The starting design is a nanobody bound, in the model, to a nucleotidyltransferase from Candidatus Mancarchaeum acidiphilum. It covers a helix, the loop after it and a neighbouring strand.

Target sequence: MNTKVYIDDKLAEKWKELAMKRFGYGRGSISKAAEEALSMWVEKEQIVTTAFEKLKEAAIGEKNILALLLFGSYARKEPYHDIDIAIVIESNADKLKVLSIIESSVPEEPRFDFSIFNDMPMNMKSRVLNECIVIYNRKDYDLKEVSSDIIIKWSDIKPIIDSALV

Starting nanobody: QVQLVESGGGSVQAGGSLRLSCAASGSISSFFALGWYRQAPGKQRELVAAIFLSGGLKYADFVKGRFTISRDNAKNTVYLQMNSLKPEDTAVYYCKARGLSPRGGAETAAYWGQGTQVTVSS

Numbering runs sequentially along each chain rather than by an antibody scheme. All structures and effects described here come from computation, and none has been measured.

On the target helix, binder Phe32 (CDR1) lies across Leu96, Leu99, Ser100 and Glu103. Binder Phe52 (CDR2) covers target Glu103, Ser104 and Pro107, while its neighbours Leu53 and Ser54 hydrogen bond to target Ser100. In CDR3, Arg98 forms a salt bridge with target Glu103, and Ala106 and Thr108 hydrogen bond to the backbone of the target strand. Binder Tyr37, Leu47 and Lys58 meet the target loop at Pro107 and Glu108. Each candidate carries substitutions in the binder and is compared with the incumbent, the best design so far.

The first candidate changes leucine 53 to phenylalanine, arginine 98 to proline and alanine 106 to arginine, and scores far below the starting design. No reliable binding mode emerges. Proline cannot keep the salt bridge to target Glu103, and the other substitutions add bulk beside target Leu96 and Met120, but their effects cannot be separated.

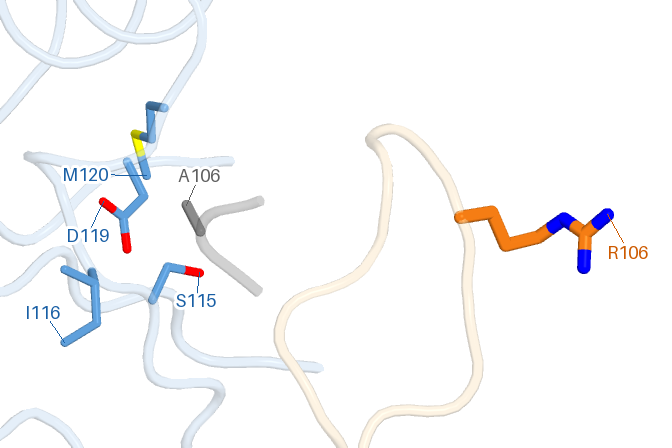
Alanine 106 to arginine, overlaid on the incumbent's pose near target Ile116, Asp119 and Met120, with the old side chain gray, the new one orange and target residues blue. Each close-up shows one of several predicted models, with close polar atoms joined by dashes; the discussion ignores those that don't recur across predictions.

Combining phenylalanine 52 to serine, arginine 98 to histidine and glutamate 107 to serine underperforms badly in silico, and the nanobody cannot be placed with confidence. Binder Glu107 only grazes target Ser115, so the likelier causes are the loss of a ring against the helix and the loss of a long, positive side chain at target Glu103.

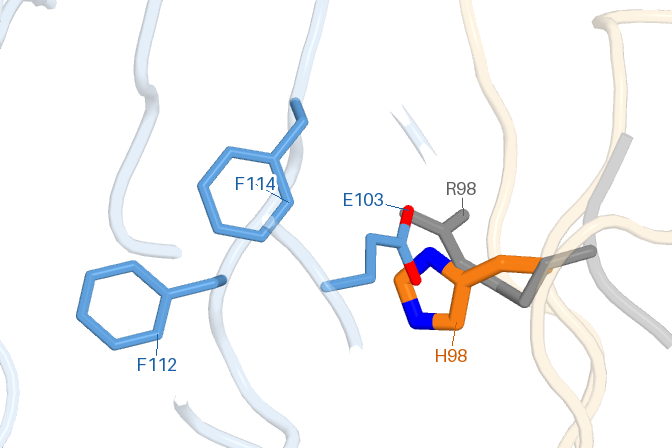
Arginine 98 to histidine, with target Glu103, Phe112 and Phe114.

Phenylalanine 32 to glycine, on its own, is expected to reduce affinity sharply. The model settles on no dependable pose. Glycine could still offer a backbone hydrogen bond to target Ser100, so the damage probably comes from removing the ring that covers target Leu96 and Leu99, perhaps along with a looser CDR1.

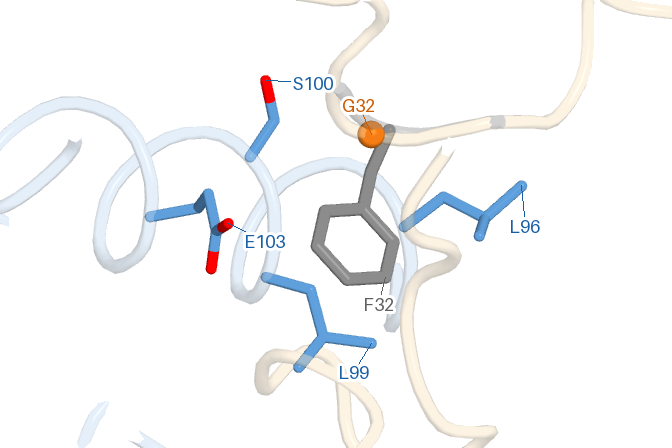
Phenylalanine 32 to glycine, overlaid on the incumbent's pose with target Leu96, Leu99, Ser100 and Glu103.

With phenylalanine 52 to arginine, the candidate scores far below the incumbent and its placement is uncertain. A positive charge near target Glu103 might look attractive, but binder Arg98 already pairs with it. A flexible, charged chain seems a poor replacement for a flat ring against target Ser104 and Pro107.

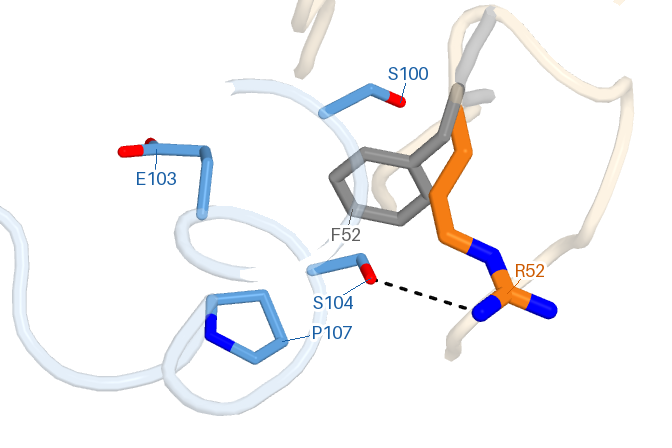
Phenylalanine 52 to arginine, with target Glu103, Ser104 and Pro107.

The next candidate takes phenylalanine 52 to leucine, glycine 105 to serine and alanine 106 to glutamate. It underperforms by a wide margin in silico and yields no trustworthy complex. Leucine stays hydrophobic but lacks the aromatic face, while the glutamate would bring a negative charge near target Asp119, which binder Gly105 only brushes. Any of the substitutions could contribute.

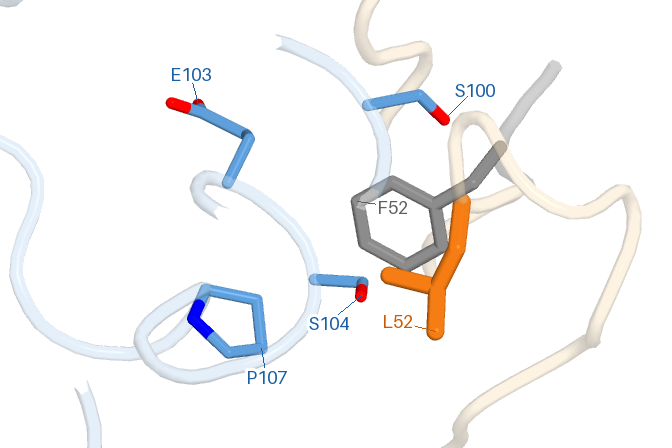
Phenylalanine 52 to leucine, overlaid on the incumbent's pose with target Glu103, Ser104 and Pro107.

A large drop in affinity is expected from arginine 98 to isoleucine alone, for which no convincing pose is found. Arginine both rests against target Glu103 and balances its charge. Isoleucine offers only hydrocarbon, which suggests that packing cannot stand in for the salt bridge.

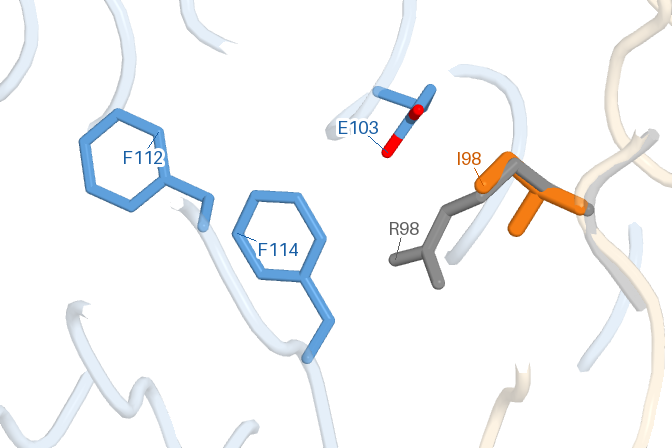
Arginine 98 to isoleucine, overlaid on the incumbent's pose with target Glu103, Phe112 and Phe114.

Leucine 53 to serine, alanine 106 to phenylalanine and threonine 108 to phenylalanine together score below the incumbent. Binder Ser53 adds a hydrogen bond to target Ser100 but gives up the packing on Leu96. Binder Phe106 keeps its backbone bond to target Ile116 and extends to Pro121. Binder Phe108 lies against target Leu99 and Ile116, without threonine's hydrogen bond to the Phe114 backbone. Binder Lys96 also gains a salt bridge to target Glu103, yet the gains apparently fail to cover the losses.

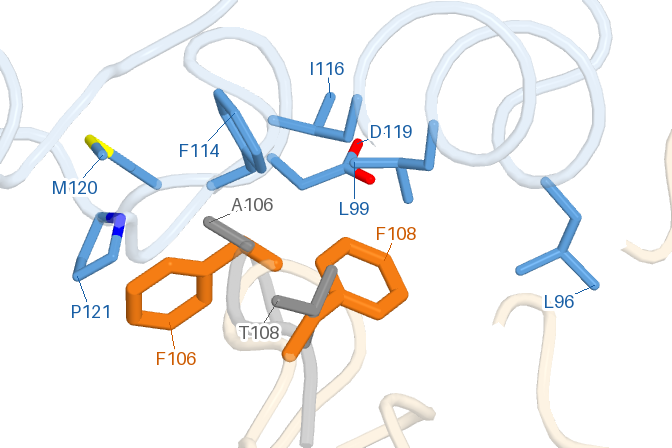
Alanine 106 and threonine 108 to phenylalanine, with target Leu99, Phe114, Ile116, Met120 and Pro121.

Alanine 106 to histidine scores about level with the incumbent, which stays in place. Histidine preserves the backbone hydrogen bond to target Ile116 and the packing on Asp119 and Met120, and also reaches Met124. There appears to be room for a ring here, but little reward for it.

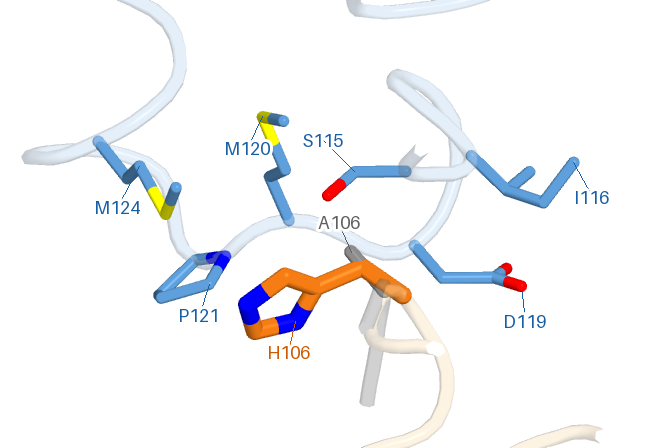
Alanine 106 to histidine, with target Ile116, Asp119, Met120 and Met124.

Changing serine 30 to glycine, phenylalanine 32 to glycine and alanine 106 to phenylalanine is expected to reduce affinity greatly. The binding mode is left unresolved. Binder Ser30 hardly meets target Leu96, and removing the Phe32 ring has a similar effect by itself, so that loss is a sufficient explanation.

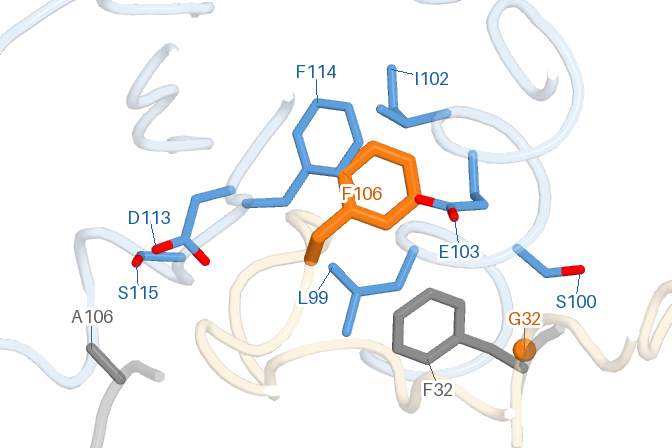
Alanine 106 to phenylalanine and phenylalanine 32 to glycine, overlaid on the incumbent's pose with target Leu99, Ser100, Glu103 and Phe114.

Arginine 98 to glutamate severely underperforms in silico, with no credible pose. The substitution would set a negative charge against target Glu103. Since neutral isoleucine also scores very poorly, losing the salt bridge may be enough even without that repulsion.

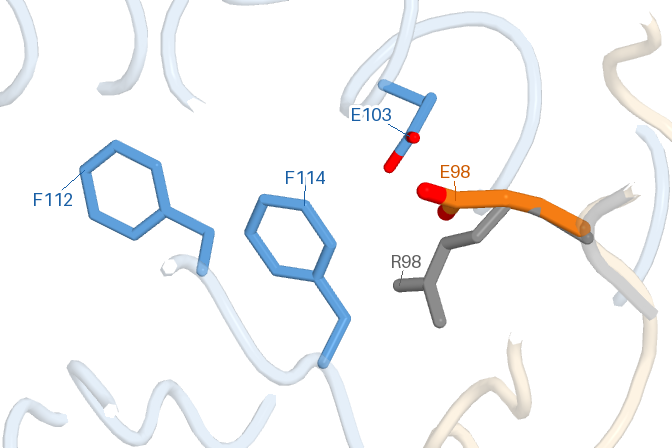
Arginine 98 to glutamate, overlaid on the incumbent's pose with target Glu103, Phe112 and Phe114.

A candidate with phenylalanine 32 to tyrosine, arginine 98 to tyrosine and glycine 105 to leucine scores far below the incumbent. Its position on the target is again undetermined. Because the charge facing target Glu103 is gone, the result says little about a hydroxyl at binder position 32 or a leucine near target Asp119.

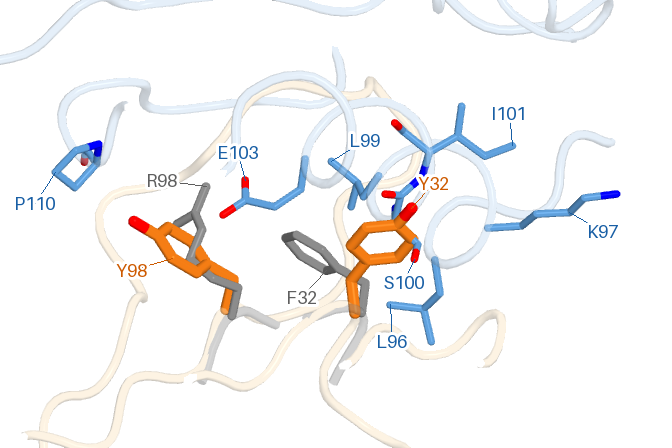
Phenylalanine 32 and arginine 98 to tyrosine, overlaid on the incumbent's pose with target Leu96, Leu99, Ser100 and Glu103.

Alanine 106 to valine is expected to reduce affinity. The backbone bond to target Ile116 and the packing on Asp119 and Met120 all persist, so the contacts do not explain the decline. As the larger histidine is tolerated, branching close to the backbone is a more plausible cause than size.

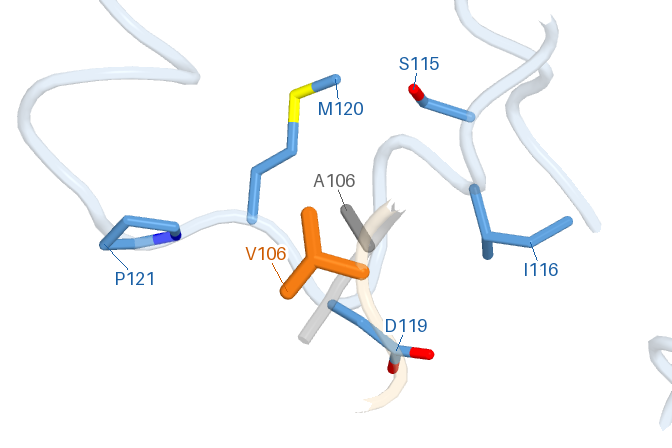
Alanine 106 to valine, with target Ile116, Asp119 and Met120.

Substituting threonine 108 to asparagine also underperforms in silico. Asparagine still touches target Leu99 and hydrogen bonds to the Phe114 backbone, but no longer packs against Phe114. Nearby, binder Ala106 loses its backbone bond to target Ile116. Threonine's compact, partly hydrophobic shape may seat CDR3 better along the strand.

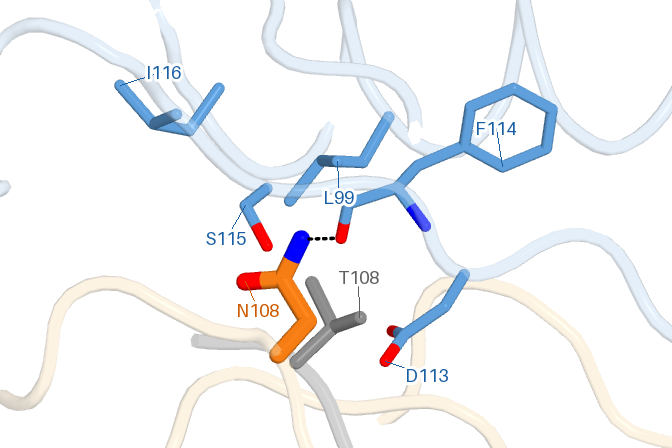
Threonine 108 to asparagine, with target Leu99, Phe114 and Ile116.

Glycine 105 to proline outperforms the incumbent in silico and replaces it. Where glycine only skims target Asp119, the proline ring rests against it, and proline may also stiffen CDR3 beside the strand pairing. The gain comes even though binder Ser54 loses its backbone hydrogen bond to target Ser100.

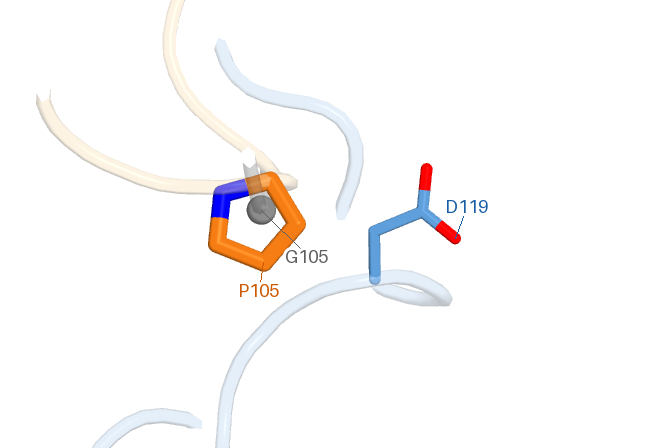
Glycine 105 to proline, with target Asp119.

On the Pro105 background, phenylalanine 52 to serine, arginine 98 to phenylalanine and threonine 108 to leucine score far below the incumbent. No pose can be trusted. Together they remove the ring on the helix, the charge paired with target Glu103 and the hydroxyl that can bond to the target Phe114 backbone. Keeping the proline does not make up for this.

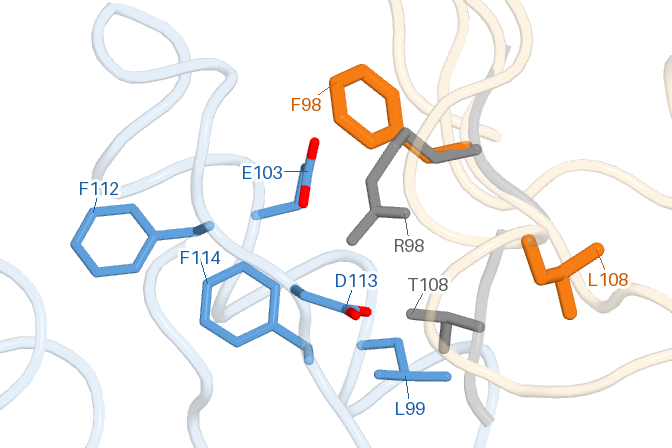
Threonine 108 to leucine and arginine 98 to phenylalanine, overlaid on the incumbent's pose with target Leu99, Glu103 and Phe114.

Phenylalanine 52 to tyrosine, serine 54 to histidine and glutamate 107 to arginine, also added to the Pro105 design, are expected to enhance affinity, and this candidate becomes the incumbent. Binder Tyr52 keeps a ring on target Glu103 and Ser104, trading Pro107 for Ser100. Binder Ser54 scarcely reaches target Ser100 in the Pro105 design, whereas His54 hydrogen bonds to it through both backbone and side chain and packs on it and on Ile101. Neither glutamate nor arginine at binder position 107 holds a lasting contact.

The surrounding contacts shift too. Binder Tyr37, Leu47 and Lys58 let go of target Pro107, with Tyr37 now bonding to target Glu108 and Lys58 lying against target Ser104. The closer CDR2 fit is a plausible source of the gain, but no single substitution can be credited.

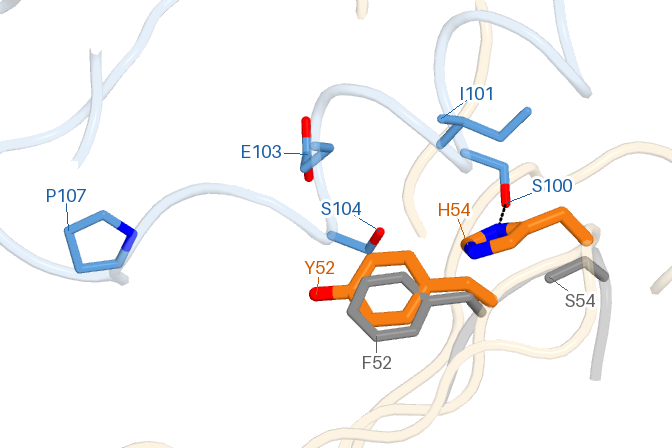
Phenylalanine 52 to tyrosine and serine 54 to histidine, with target Ser100, Ile101, Glu103, Ser104 and Pro107.

This design, carrying Tyr52, His54, Pro105 and Arg107, is the best overall. It scores far above the start, and its interface is predicted with confidence.

Final nanobody: QVQLVESGGGSVQAGGSLRLSCAASGSISSFFALGWYRQAPGKQRELVAAIYLHGGLKYADFVKGRFTISRDNAKNTVYLQMNSLKPEDTAVYYCKARGLSPRGPARTAAYWGQGTQVTVSS

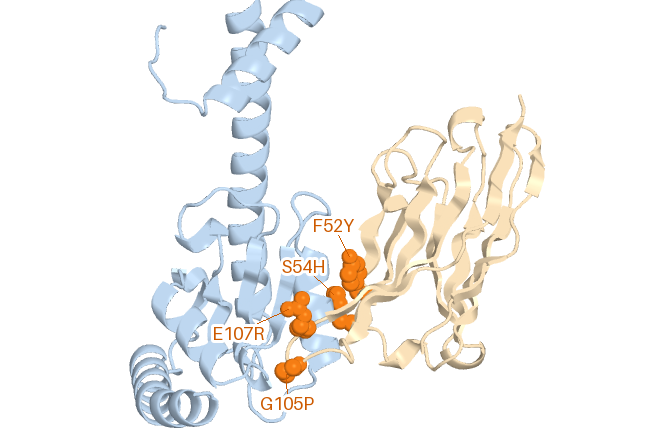
The whole final complex, with the target pale blue, the binder pale orange and the side chains that differ from the start as orange spheres.

Against this target, the predictions favor a binder anchored on the helix from Leu96 to Ser104. They call for phenylalanine at binder position 32 over the target's leucines, arginine at 98 facing target Glu103, and an aromatic ring at 52. Leucines at binder positions 53 and 100 cover target Leu96, and histidine at 54 fits at target Ser100, although it is tested only in combination. Along the strand, the predictions favor proline at binder position 105 against target Asp119, alanine or histidine at 106 with its backbone paired to target Ile116, and threonine at 108 beside target Leu99. They argue against removing the ring at 32 or 52, neutralizing or reversing the charge at 98, and placing valine at 106 or asparagine at 108.